# Shaping a minibinder for a Sphingorhabdus attachment protein

The target is a Sphingorhabdus protein annotated as required for attachment to host cells, and the sequence here may be one domain of it.

Target sequence: MLIAHGTLIMVVDGARMAMFRNKGNVRKPSLELMVQERRITPSTAELGDDQPGRTFQSTGHRRGAYEAVDLHQLIEDTFIKEMAEMLTSVMRDDEAQAILIAPPHAMGVIRKSLPADIRQRLLAEIDKDYAGRTAIEIGQMLQQYRL

Starting minibinder, 94 residues: QKTFKELAKEALKELKELFKGSDDKLDKKIAILQFKMLVRQVERIAKIAKKKSKDDDDDDDEEIDEKFQKYFKKAFKELKEEIKKELERRKKNQ

The target's site spans a strand (E32 to R38), the stretch that follows it (R39 to Q51) and a helical face (L71 to D93). The binder meets it with helices 2 and 3. Every structure and binding outcome here is computed rather than measured. Each step is compared with the baseline, the best design so far.

## Step 1: I45W

What happens when an isoleucine in binder helix 2 becomes a bulky tryptophan?

Result: The design ranks far better and becomes the baseline. Binder I45 rests against target I40, P42 and I75. W45 keeps these partners, reaches target L47 and hydrogen-bonds to the backbone of target I40. The broad indole ring probably fills this hydrophobic patch more fully while its NH supplies a polar anchor.

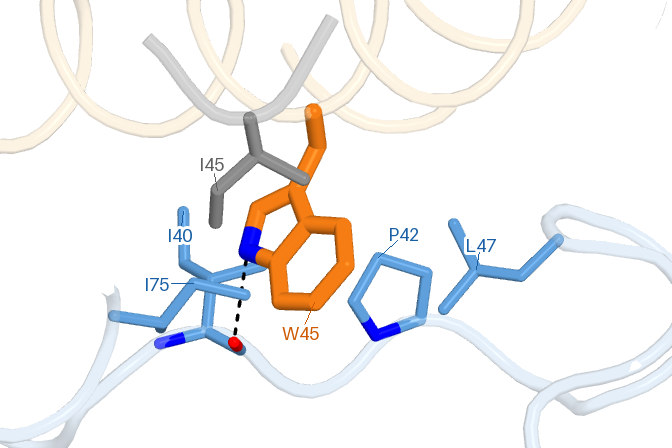
I45W with target I40, P42, L47 and I75, showing the old side chain in gray, the new in orange and the target's residues in blue. Here and below, any dashes link polar atoms that lie close in one sampled model; the text goes by what most predictions agree on, which may be fewer bonds.

## Step 2: K29L+R40L+K67E+Y71N

How does the binder fare with two leucines in helix 2, plus glutamate and asparagine in helix 3?

Result: Predicted affinity decreases sharply, and no reliable bound arrangement emerges. In the baseline, binder K29 and R40 form salt bridges with target D93 and E85 respectively, and binder Y71 lies against target I40. Losing positive charge beside an acidic surface is a plausible cause, though no single substitution can be blamed.

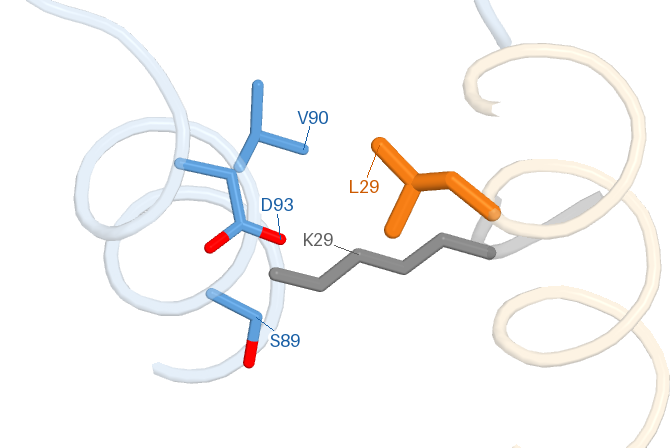
K29L, overlaid on the baseline pose, with target S89, V90 and D93.

## Step 3: K67I

Does it matter if a helix 3 lysine becomes isoleucine?

Result: The ranking is essentially unchanged, so the baseline stays. Binder K67 only grazes target A45 and E46, and I67 finds no lasting partner. There seems to be little interaction to lose.

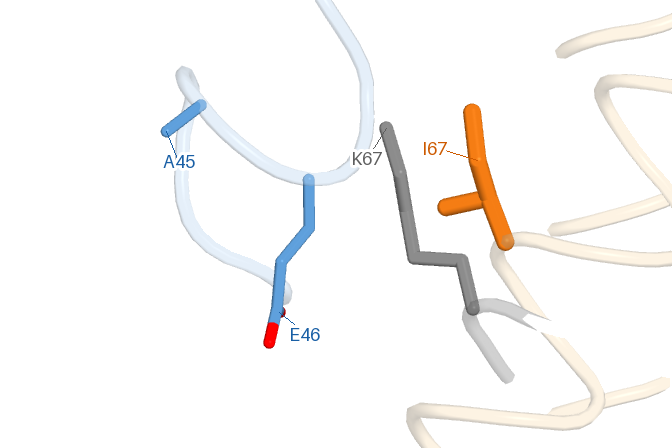
K67I with target A45 and E46.

## Step 4: I30M+Q41M+K67M+F68W

What do three flexible methionines and a tryptophan do?

Result: The variant ranks far worse and cannot be placed on the target with confidence. In the baseline, binder I30 and F68 touch target V35 and P42 respectively, and binder Q41 hydrogen-bonds to the backbone of target I40. Methionine cannot donate that bond, which may contribute, but the substitutions' effects are inseparable here.

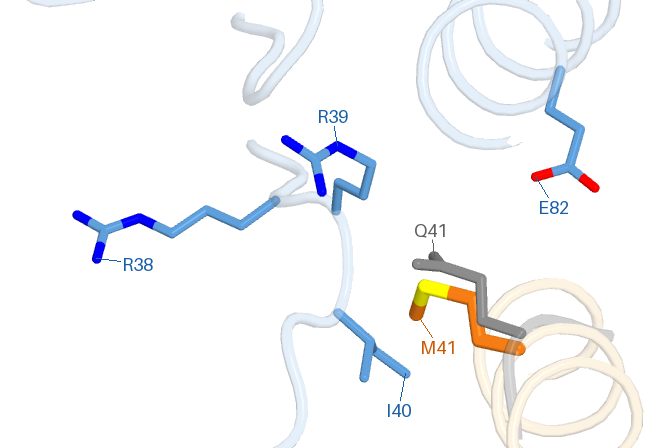
Q41M, overlaid on the baseline pose, with target R38, R39, I40 and E82.

## Step 5: R44H

How does histidine compare with arginine at this helix 2 position?

Result: Predicted affinity decreases greatly. Binder R44 lies along target T78 and forms a salt bridge with target E82. Histidine, shorter and mostly neutral, only brushes T78. The binder also shifts, losing contacts that include W45's with target L47, so the arginine probably helps hold the helix in register.

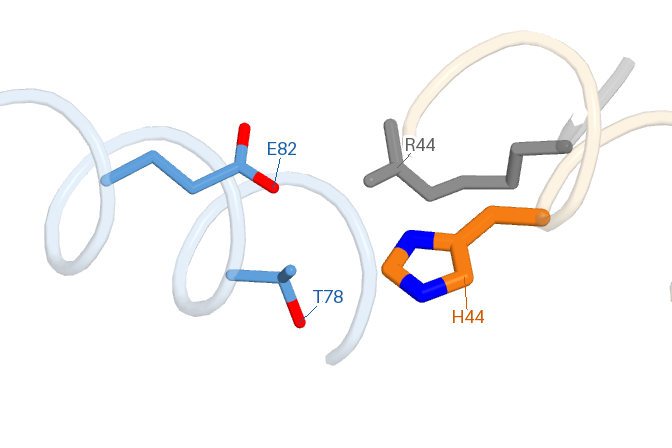
R44H with target T78 and E82.

## Step 6: R40K+V42M+I48M+F68Y

What follows from four substitutions that each keep a broadly similar chemistry?

Result: This combination ranks far worse, with no dependable model of the complex. In the baseline, binder R40 pairs with target E85, binder I48 sits against target L71 and I75, and binder F68 meets target P42. Binder V42 hardly reaches the target. Side-chain shape may matter as well as chemical class, though the responsible position is unknown.

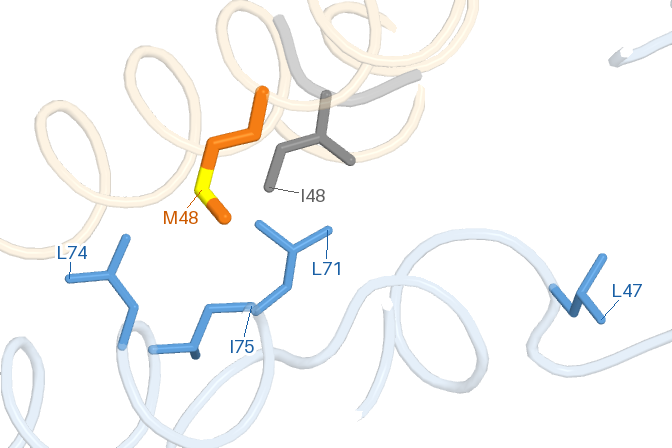
I48M with target L47, L71, L74 and I75.

## Step 7: L33A

What if a helix 2 leucine is trimmed to alanine?

Result: The design ranks worse. Binder L33 nestles against target M86 and S89, whereas alanine scarcely reaches M86. Binder L26 and I30 pick up contact with target V90, but apparently this does not repay the lost packing.

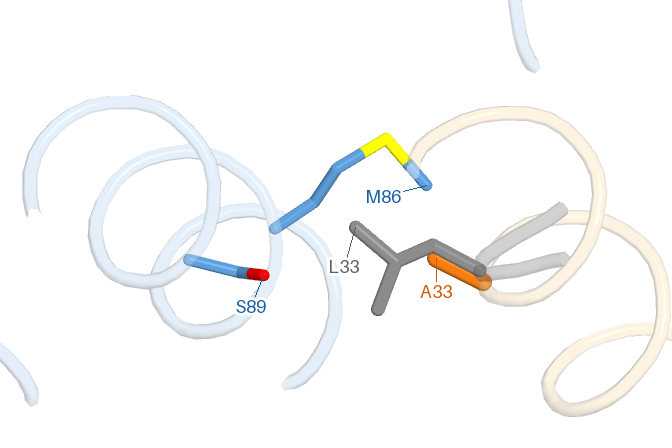
L33A with target M86 and S89.

## Step 8: I48T

How does threonine serve in place of an isoleucine late in helix 2?

Result: Predicted affinity decreases. Binder I48 contacts the hydrophobic target residues L71 and I75, while the smaller, more polar threonine holds neither. Binder Q34 and W45 also lose their hydrogen bonds to the target backbone, suggesting that nonpolar packing here steadies the wider interface.

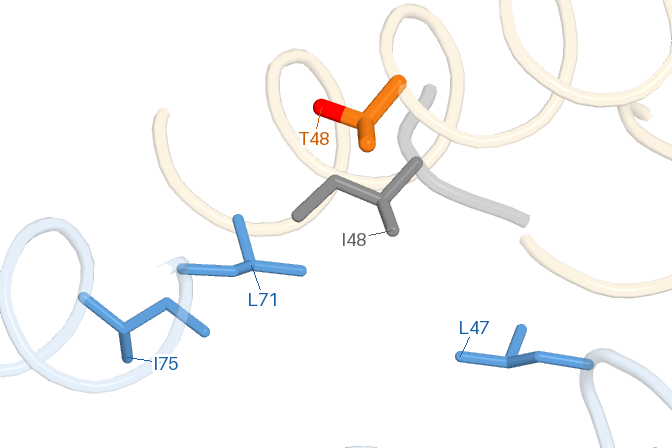
I48T with target L47, L71 and I75.

## Step 9: Q34E

What happens when a helix 2 amide becomes an acid of similar size?

Result: The variant ranks far worse. Binder Q34 hydrogen-bonds to target E37 and to the backbone of target Q36. E34 still touches target V35 and E37, but loses both bonds and sets a negative charge beside E37. Repulsion and the missing donor are the likely causes.

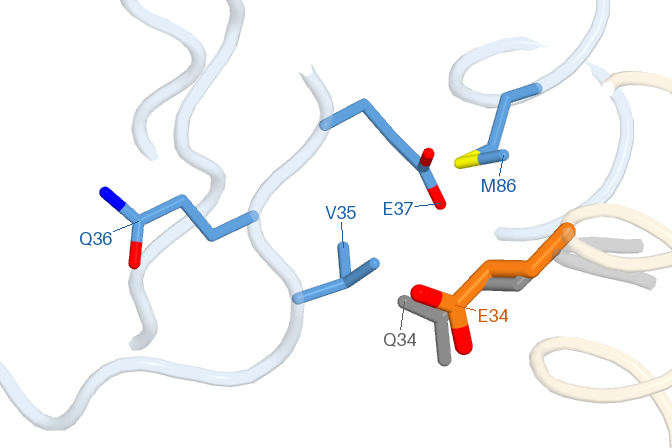
Q34E with target V35, Q36, E37 and M86.

## Step 10: I30K

And if an isoleucine early in helix 2 becomes lysine?

Result: Predicted affinity decreases steeply, and the binder's placement becomes uncertain. Binder I30 leans on target V35 in the baseline. A charged side chain is probably a poor match for this nonpolar spot.

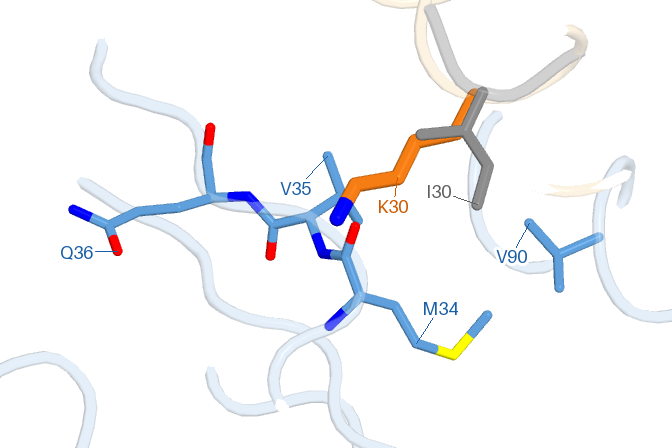
I30K, overlaid on the baseline pose, with target M34, V35, Q36 and V90.

## Step 11: M37N

What comes of exchanging a methionine midway along helix 2 for a small, polar asparagine?

Result: The design ranks better, and M37N joins I45W in the baseline. Binder M37 presses against target E82, M83 and M86, whereas N37 only skims these and target E37. Binder F68 gains contact with target E46. The contacts do not clearly explain the gain, though a smaller polar residue may sit more easily between the target's acids.

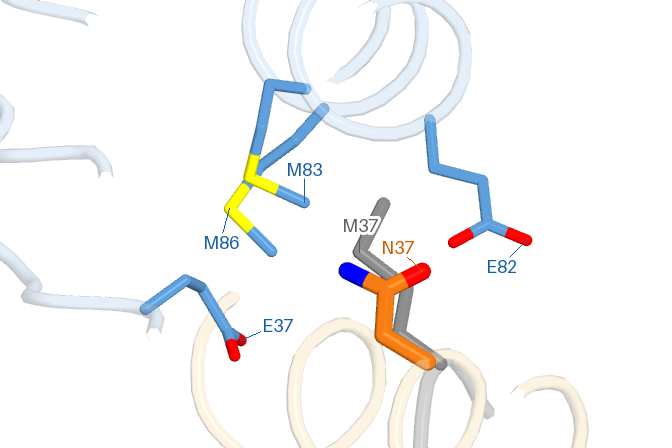
M37N with target E37, E82, M83 and M86.

## Step 12: I30Y+L38I+R44E+K52T

How does helix 2 respond to four substitutions that include a charge reversal?

Result: The variant ranks far worse and yields no trustworthy pose. R44E puts an acid where the binder pairs with target E82, and I30Y adds bulk where it meets target M34 and V35. Binder L38 and K52 make only glancing contacts in the baseline. A cost from losing R44 would agree with step 5, but it is not isolated here.

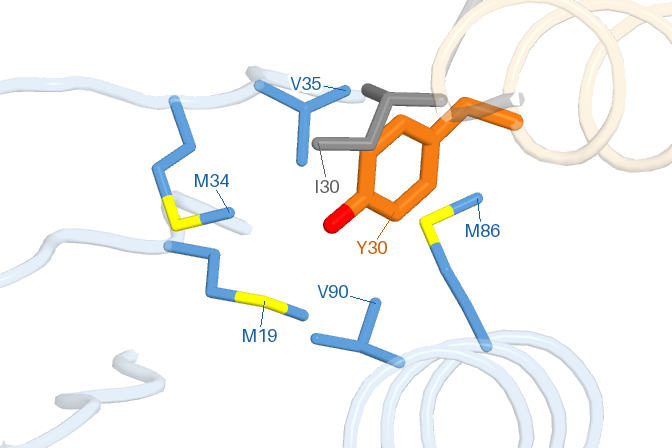
I30Y with target M19, M34, V35, M86 and V90.

## Step 13: K74R

Does exchanging lysine for arginine in helix 3 make a difference?

Result: Predicted affinity holds about steady, and the baseline keeps K74. That lysine has no stable target partner, while binder R74 forms a salt bridge with target E46. The pairing may merely offset the cost of taking both charges out of water.

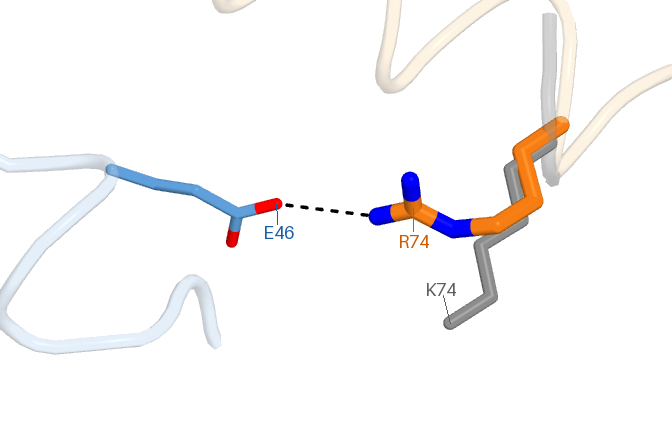
K74R with target E46.

## Step 14: K67R+Y71L+F72L+E86F

What happens when helix 3 receives an arginine, two leucines and a phenylalanine?

Result: Predicted affinity increases, and all four substitutions enter the baseline. Where binder K67 only grazes the target, R67 lies against target E46 and hydrogen-bonds to its backbone. Binder position 71 trades target I40 for P42 while keeping E46. Binder F86 reaches target M34, a hydrophobic contact that E86 lacks, and position 72 has no steady target contact before or after.

Elsewhere, binder L26 and I30 gain target V90, and binder L38 settles on target I40 as W45 loses its packing there. The broader interface may explain the gain, but the credit belongs to the group.

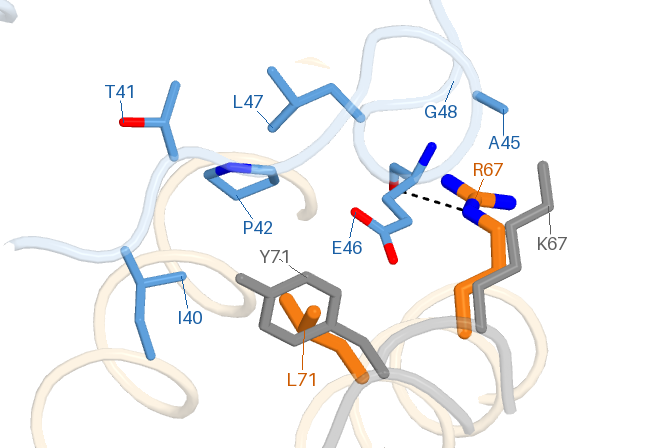
Y71L+K67R with target I40, P42, A45, E46 and neighbors.

## Step 15: K52A

What if a lysine near the end of helix 2 is cut back to alanine?

Result: The two designs rank about equally, and K52 stays. Its salt bridge with target D49 disappears and alanine adds no contact, so the bridge appears to contribute little.

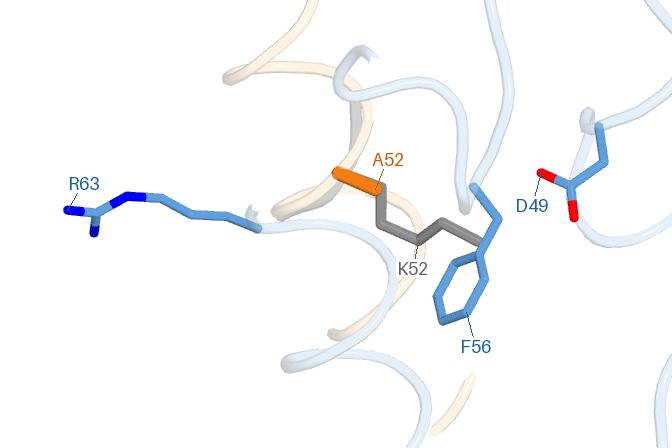
K52A with target D49, F56 and R63.

## Step 16: K74R

How does this arginine fare on the remodelled helix 3?

Result: Again the ranking hardly moves, and the substitution is not kept. Binder R74 bridges to target E46 where K74 has no regular partner, with no more predicted benefit than in step 13.

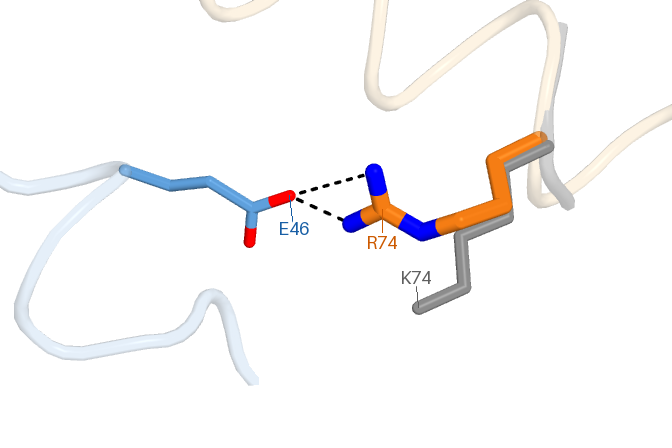
K74R beside target E46.

## Step 17: A75E

What does glutamate do in place of a helix 3 alanine?

Result: Predicted affinity stays level, leaving the baseline in place. Binder A75 makes no consistent contact, while E75 forms a salt bridge with target R38 and touches target I40. Binder R44 meanwhile loses contact with target I75, so gains and losses may cancel.

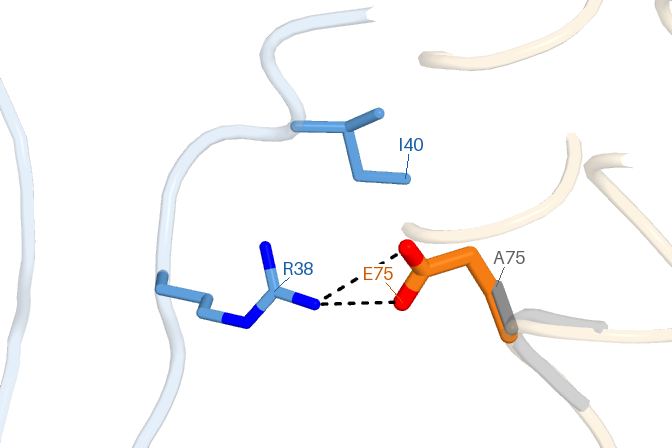
A75E with target R38 and I40.

## The final design and what the target wants

The best design comes from step 14. It carries M37N+I45W+K67R+Y71L+F72L+E86F, ranks far better than the start and has a confidently predicted interface.

Final sequence: QKTFKELAKEALKELKELFKGSDDKLDKKIAILQFKNLVRQVERWAKIAKKKSKDDDDDDDEEIDERFQKLLKKAFKELKEEIKKFLERRKKNQ

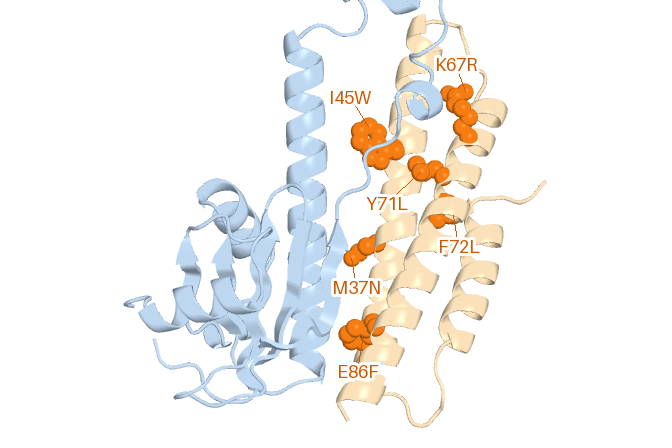
The final complex, with the target pale blue, the binder pale orange and side chains that differ from the start as orange spheres.

The predictions favor a hydrophobic ridge along binder helix 2: tryptophan at 45 for target P42, L47 and I75, with sizeable aliphatic residues at 30, 33 and 48 facing target V35, M86 and L71 respectively. Between them, they favor a neutral hydrogen-bond donor at 34, asparagine over methionine at 37, and arginine at 44 to reach target E82. Binder Q41 bonds to the target backbone, and binder K29 and R40 pair with target acids, though none of these three is tested alone. On helix 3, R67, L71, L72 and F86 are favored as a set.

Salt bridges from binder positions 52, 74 and 75 make little predicted difference. The predictions weigh against lysine at 30, an acid at 34, histidine at 44, and smaller side chains at 33 or 48.